The binder, a nanobody, covers a mostly helical surface of a DNA methylase from Bacteroidota, where a hydrophobic patch sits among lysines and arginines.

Target sequence: MKEILTQINGIPIHKNFVENLPYNPKLKALLNEKRKAGILSEVIFWKQVRAKSFHHIDFDRQRIIGNYIVDFYVKKLGLIVEIDGWSHDLKKDYDELRQKYLESLGLKIFRVTDFDVKNNLSVVMKDLENFVVENYGC

Starting binder: QVQLQESGGGLVQAGGSLRLSCKASGIISSRAILTWYRQAPGKERELVALILPNGSIYTVDSVKGRFTISRDNVQNTVYLEMNNLKPEDTAVYYCNAEKNFDEEEYWGQGTQVTVSS

The predicted pose of the binder on its target:
């Protein structure tokens, strides 16, 4: 029997912890720099999910996993949310290695663009609901 | 300890304008995210506009082009300029300051805006 985390639109959502995630402590300084910068699309998304306001799901901001800092992480689901900026195409090889590595740990990745967060926020949040239901719905 | 005080609300005819002010009693950190929220009777509180320390702004679609958020760091004040007001803008408007994402958060007591048709 799967342990239930919450419900979305009446559909029970099961927990999915991913244990023993790698952690590179050398990234702490870079993390502090990222937090000070305050990226607009990340703030907009944060305001939608902070304080368990998205279906009582707890989101962590800017989590270190292995050699990467992810934008948002849901530990009770093993779910990463990434907001891709315009420079995404310029770092294509890096992003492919990053995605492959994170998925090899058993994590799921929901990706949205900076543009969509700024301009289509309600669609972004609905897509996130659908993604969570599809991957963790009972 | 920072305390926020809103002012500038009131009764206005549809199509009119108001300027809300939120003055901090104390020093708002240069790293604070400043946000205006509103709550209409019987509805949940909703984000209206925000301004980052670097000056970037976001305004929700329902008020885009009509409402403008700004800040004055000398006076420790954040503003919401509201133009072309509509009855659906009727709400209590709240000022919020958030520093370090959840570590320090401050709310004003709210100011009523009522837009009559």
């Amino acid at each position: 029997m799967k342990e239930i985390l919450t419900q979305i639109n009446g559909i029970p959502i099961h927990k999915n912890f991913v244990e023993n995630l790698p952690y590179n402590p050398k990234l702490k300084a870079l993390l502090n720099e990222k937090r000070k910068a305050g990226i607009l699309s990340e703030v907009i998304f944060w305001k939608q999910v902070r304080a368990k306001s998205f279906h009582h799901i707890d989101f962590d901001r800017q989590r270190i996993i292995g050699n990467y800092i992810v934008d948002f992480y849901v530990k009770k689901l093993g779910l990463i949310v990434e907001i891709d900026g315009w420079s995404h195409d310029l770092k294509k090889d890096y992003d492919e290695l990053r995605q492959k590595y994170l998925e090899s740990l058993g994590l799921k990745i929901f990706r949205v663009t900076d543009f969509d967060v700024k301009n289509n926020l309600s669609v972004v949040m609905k897509d996130l609901e659908n993604f969570v239901v599809e991957n963790y719905g009972c | 300890q920072v305390q926020l005080q809103e002012s500038g609300g009131g009764l206005v005819q549809a199509g009119g304008s108001l300027r809300l002010s939120c003055k901090a009693s104390g020093i708002i950190s240069s790293r604070a995210i400043l946000t205006w929220y509103r709550q209409a009777p019987g509805k949940e509180r909703e984000l209206v506009a925000l301004i980052l320390p670097n000056g970037s702004i976001y305004t929700v679609d329902s008020v885009k082009g009509r409402f403008t958020i700004s800040r004055d760091n000398v006076q420790n004040t954040v503003y919401l300029e509201m133009n072309n007001l509509k009855p659906e803008d009727t709400a209590v408007y709240y000022c919020n300051a958030e520093k370090n994402f959840d570590e320090e958060e401050y709310w004003g007591q709210g100011t009523q805006v009522t837009v009559s048709s």

All structures here are modelled, and each effect on binding comes from calculation rather than experiment. Numbering is sequential along each chain, with no antibody scheme. Residues belong to the binder unless marked as the target's.

At the start, CDR1 and CDR2 rest on target L40, V43 and I44, while CDR3 reaches target W46, K47, R50 and R61.

## Design 1

The substitutions are S to D at position 56 and I to L at 57 in CDR2, with F to L at 101 and E to I at 105 in CDR3. S56 rests on target L40, which I57 grazes. F101 lies against target V43, W46 and R61, and E105 pairs with target R50.

Bearing these substitutions, the binder is predicted to bind with about unchanged strength, so the start remains the working design. D56, L57 and L101 keep the old contacts. The salt bridge from 105 disappears, perhaps offset by new hydrogen bonds from Y37 to target K47 and D102 to target W46.

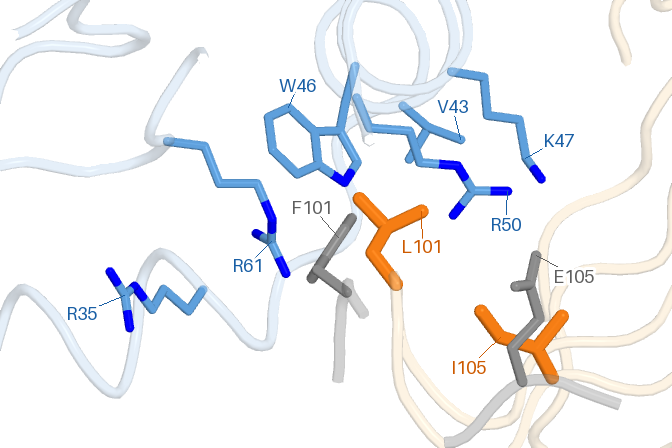
F to L at 101 and E to I at 105, with old side chains gray, new ones orange, and target residues including W46, R50 and R61 blue. In every panel, a dashed line is a polar contact in that particular model; the description keeps to bonds found in a majority of the models.

## Design 2

This design combines R to Y at position 31 and T to F at 35 in CDR1, L to Y at 52 in CDR2, and F to L at 101. R31 and T35 brush target K36 and K47 respectively. L52 sits on target L40 and V43, and F101 on target V43, W46 and R61.

All told, the variant is expected to bind far more weakly, and is dropped. It cannot be placed reliably on the target. Since L101 is tolerated in design 1, crowding by the new aromatic rings is the likelier cause.

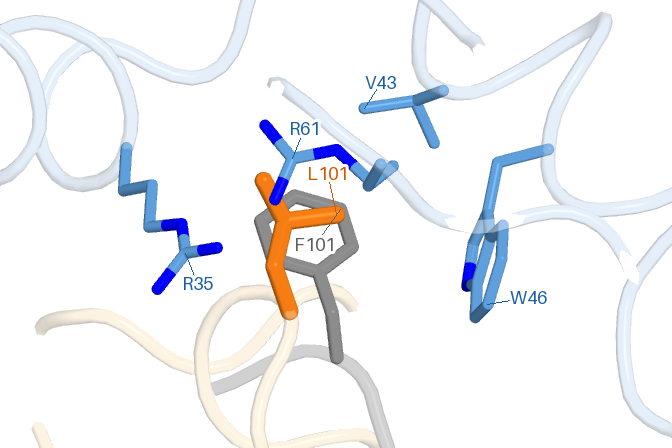
F to L at 101 near target V43, W46 and R61, overlaid on the earlier pose.

## Design 3

The substitutions are I to V at position 33 in CDR1 and L to I at 52. Both old residues touch target V43, and L52 also meets target L40.

The binder with this pair is a stronger predicted hit and becomes the working design. V33 and I52 keep the same partners, while E98 adds packing against target R50. The reshaped side chains may fit the hydrophobic patch more snugly, though their contributions cannot be separated.

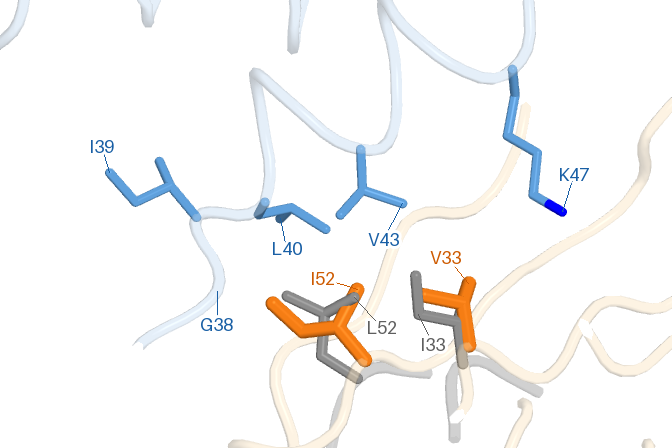
L to I at 52 and I to V at 33 beside target L40 and V43.

## Design 4

Next come I to R at position 52 and F to H at 101. I52 covers target L40 and V43, and F101 meets target V43, W46 and R61.

If these are introduced, the computed verdict is a large impairment of binding, so neither is kept. No dependable pose emerges. Burying arginine's charge against hydrocarbon is probably costly, and the more polar ring at 101 may contribute.

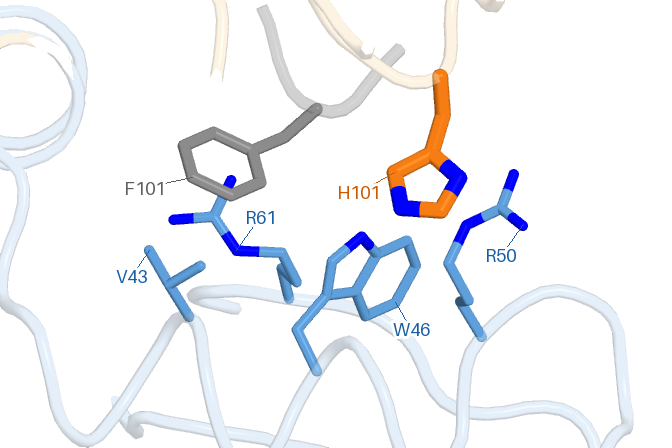
F to H at 101 near target W46 and R61, superposed on the earlier pose.

## Design 5

I to R at position 52 now accompanies N to S at 96, E to M at 98 and F to M at 101. I52 and F101 sit as just described. In CDR3, N96 hydrogen-bonds to target K47, while E98 hydrogen-bonds to target W46 and pairs with target K47 and R50.

Against the target, this set makes for a far worse predicted binder and is discarded. The docking is uncertain. R52 is again a suspect, but simultaneous removal of polar CDR3 contacts obscures the cause.

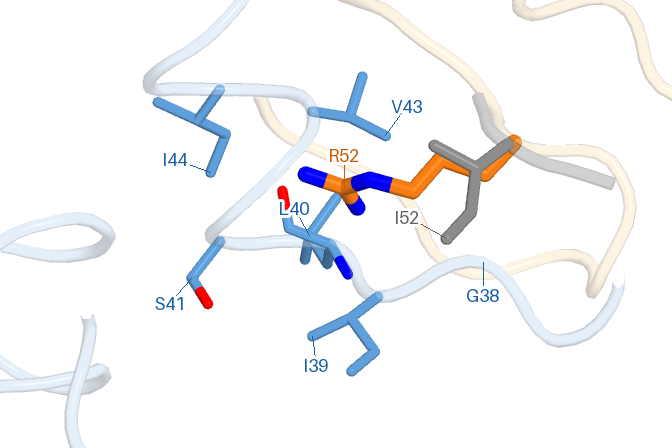
I to R at 52 near target L40, V43 and I44, overlaid on the earlier pose.

## Design 6

The substitutions are I to E at position 52 and Y to F at 58, both in CDR2. I52 contacts target L40 and V43, and Y58 leans on target I44.

Compared with the working design, the variant's modelled binding is judged far worse, and it is set aside. No credible complex forms, plausibly because a negative charge suits this nonpolar patch no better than a positive one.

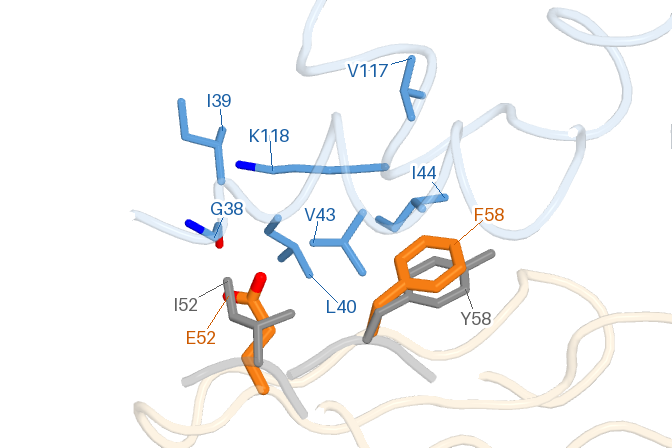
Y to F at 58 and I to E at 52 with target L40, V43 and I44.

## Design 7

This design makes R to A at position 31, I to V at 52, F to A at 101 and E to R at 103. R31 grazes target K36, I52 covers target L40 and V43, and F101 meets target V43, W46 and R61. E103, in CDR3, has no lasting partner.

Bearing these substitutions, the binder is predicted to bind far less strongly, and design 3 stands. V52 retains its contacts, but A101 only skims target R35 and K36, and E98 loses target R50. Although N100 gains a hydrogen bond to target R61, R103 brings a like charge near that arginine. Repulsion and lost packing probably both contribute.

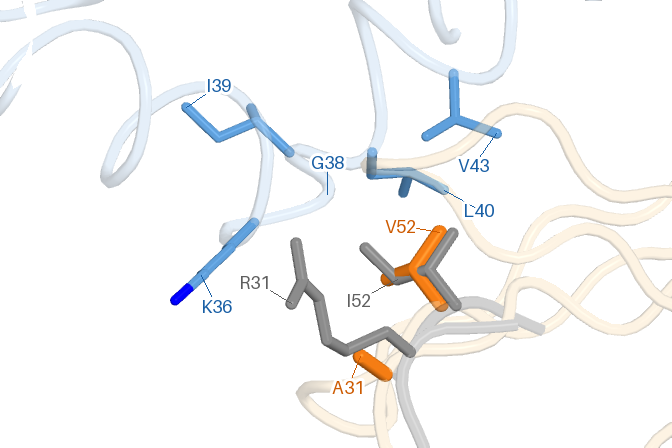
I to V at 52 and R to A at 31 near target K36, L40 and V43.

## Design 8

The substitutions are T to N at position 35 and I to M at 57. The old residues lightly touch target K47 and L40 respectively.

All told, the variant binds more weakly in the model and is not kept. N35 gains a hydrogen bond to target K47, and M57 stays peripheral. E98 loses its hydrogen bond to target W46 and its packing against target R50, which may outweigh new contacts from Y37, L50 and D102.

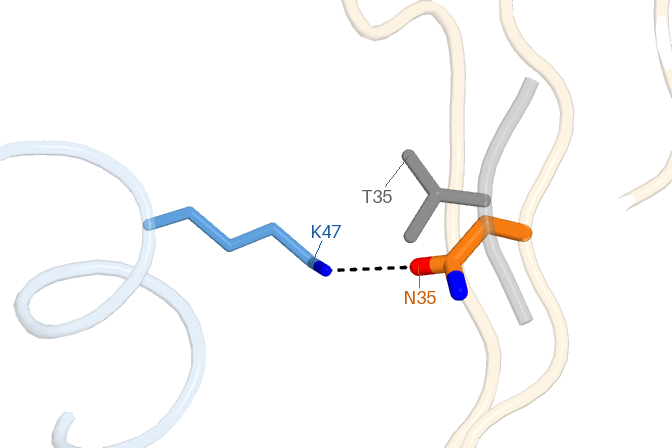
T to N at 35 beside target K47.

## Design 9

CDR3 takes N to L at position 100 and F to M at 101. N100 has no persistent contact, whereas F101 lies against target V43, W46 and R61.

The binder with both substitutions is a stronger computed hit and becomes the working design. L100 leans on target R61 and makes a backbone hydrogen bond to it, while M101 moves to target N32 and K36. The pair probably gains by covering the hydrocarbon stems of those basic side chains.

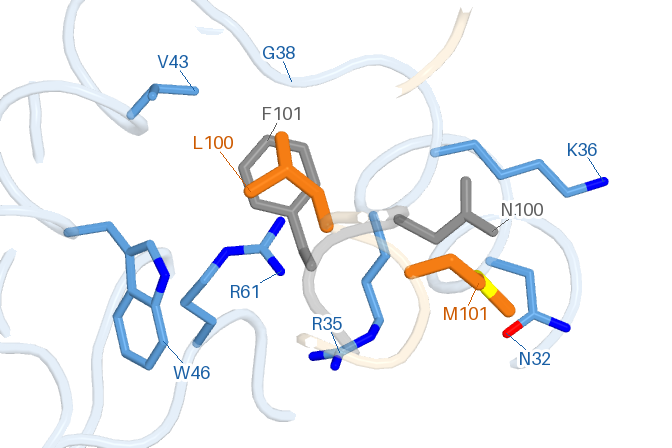
F to M at 101 and N to L at 100 near target N32, K36 and R61, with the old binder overlaid on the new pose.

## Design 10

The substitutions are E to P at position 98 and L to Q at 100. E98 engages target W46, K47 and R50, and L100 holds target R61.

If both are introduced, the predicted verdict is severely impaired binding, so design 9 stays. The pose is unresolved. Proline may distort CDR3, and glutamine may replace leucine's nonpolar surface poorly.

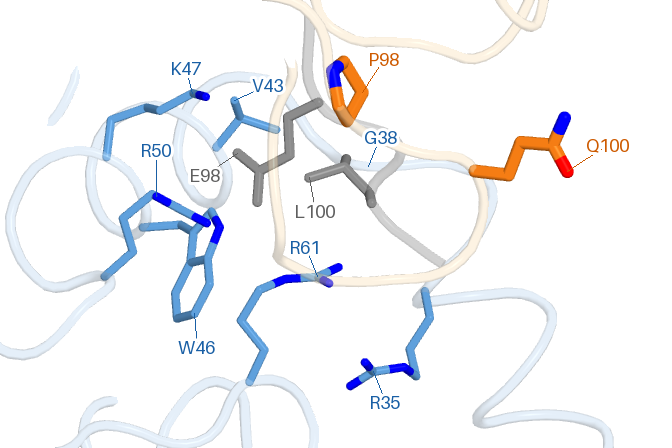
L to Q at 100 and E to P at 98 near target W46, R50 and R61, overlaid on the earlier pose.

## Design 11

Here V to L at position 33 joins Y to L at 58. V33 touches target V43, and Y58 target I44.

Against the target, the pair makes for a much worse binder by calculation and is rejected. No trustworthy placement is found. Leucine may fit less well at 33 than beta-branched valine or isoleucine, and at 58 it lacks the flat ring.

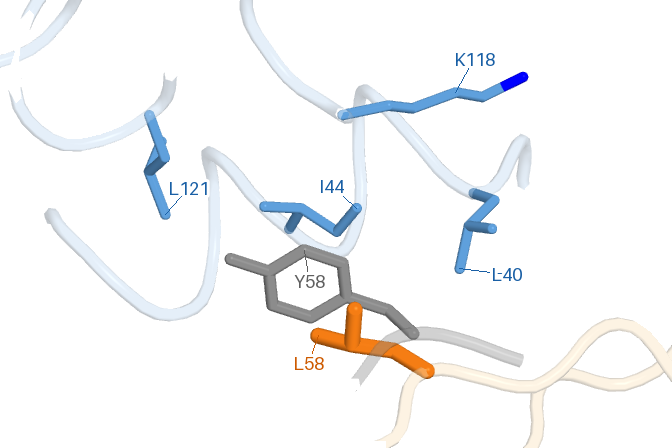
Y to L at 58 near target L40, I44 and K118.

## Design 12

The substitutions are S to D at position 56 and Y to G at 58. S56 rests on target L40, and Y58 on target I44.

Set against the working design, the variant's predicted binding is judged worse, and it is dropped. D56 retains target L40, but G58 loses target I44, while L50 picks up contact with both. As D56 is tolerated in design 1, the missing ring is the likelier cause.

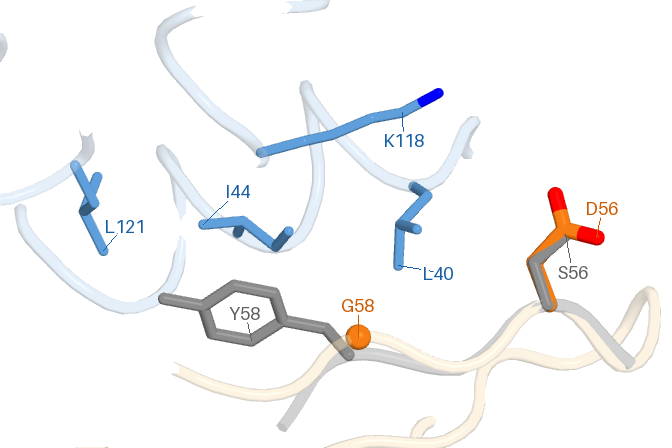
Y to G at 58 and S to D at 56 beside target L40 and I44.

## Design 13

This design pairs Y to R at position 58 with L to I at 100. Y58 contacts target I44, and L100 target R61.

Bearing this pair, the binder is expected to bind far less strongly, and design 9 remains. R58 still reaches target I44 and hydrogen-bonds to the backbone of target K118. However, I100 scarcely meets target R61, and E103 loses its packing against target W46. Branching near the backbone may displace CDR3, though the charge at 58 could also cost.

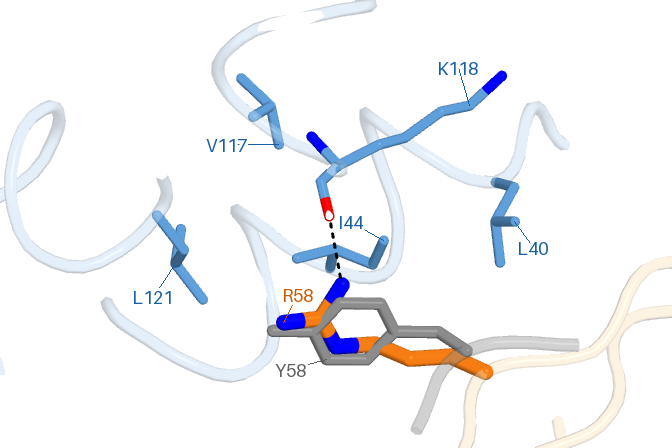
Y to R at 58 near target I44 and K118.

## Design 14

The substitutions are L to I at position 50 and I to T at 57 in CDR2, with E to M at 98 and E to D at 103. L50 touches target V43, and I57 grazes target L40. E98 bonds to target W46, K47 and R50, while E103 lies against target W46.

All told, the variant is predicted to bind more strongly and becomes the working design. I50 spans target V43 and I44, and T57 stays marginal. M98 and D103 both rest on target W46, with D103 also forming salt bridges to target R35 and R61. Together, added nonpolar packing and a better-placed acid may more than repay the lost E98 bonds.

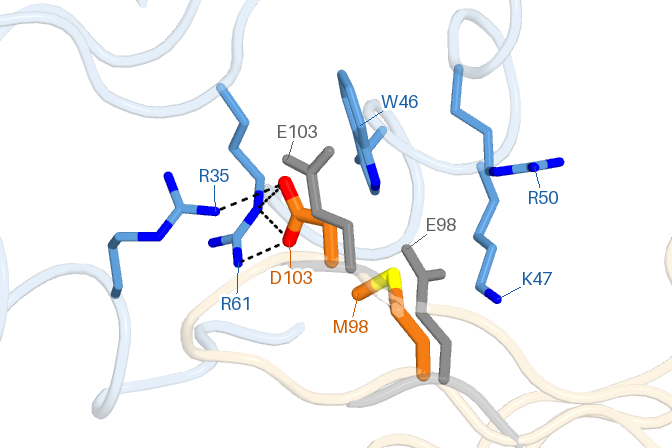
E to D at 103 and E to M at 98 among target R35, W46 and R61.

## Design 15

The substitutions are S to V at position 29 in CDR1 and Y to F at 58. S29 has no stable partner, and Y58 now covers target L40 and I44.

The binder with these is a comparable predicted hit, leaving the working design unchanged. V29 remains unengaged and F58 keeps the ring's contacts. The hydroxyl therefore seems dispensable, which points to E52 as the main liability in design 6.

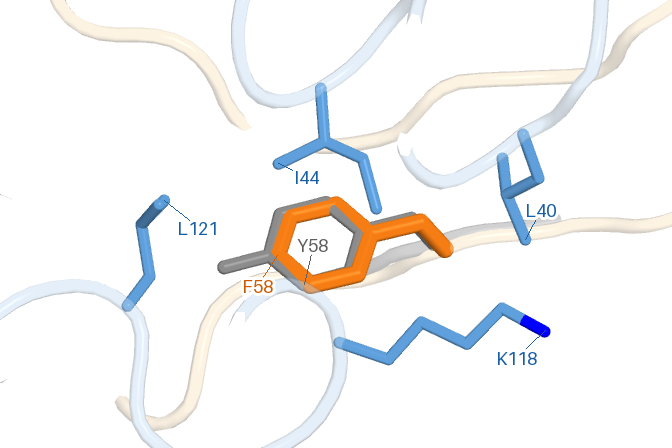
Y to F at 58 beside target L40 and I44.

## What the target wants

Design 14 is best overall, with far better predicted binding than the start. It accumulates the substitutions of designs 3, 9 and 14.

Final binder: QVQLQESGGGLVQAGGSLRLSCKASGIISSRAVLTWYRQAPGKERELVAIIIPNGSTYTVDSVKGRFTISRDNVQNTVYLEMNNLKPEDTAVYYCNAMKLMDDEEYWGQGTQVTVSS

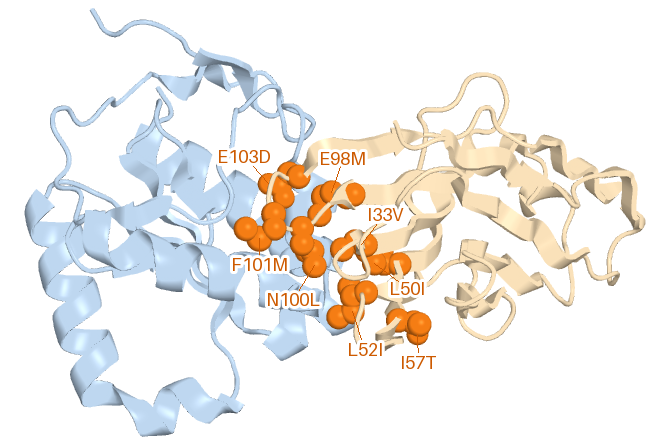
The whole final complex, with the target pale blue, the binder pale orange, and side chains that differ from the start as orange spheres.

The predictions favor branched aliphatic residues at binder positions 33, 50 and 52, plus an aromatic ring at 58, over target L40, V43 and I44. In CDR3 they favor methionine at 98 against target W46, leucine at 100 by target K36, G38 and R61, and methionine at 101 on target N32 and K36. Polar residues serve the basic rim: D103 pairs with target R35 and R61, E105 with target K47 and R50, and T35 and N96 hydrogen-bond to target K47.

The predictions disfavor designs with charge or a bulky ring at 52, no ring at 58, proline at 98, glutamine or isoleucine at 100, or positive charge at 103. Because substitutions always come in groups here, each single-position preference remains an inference.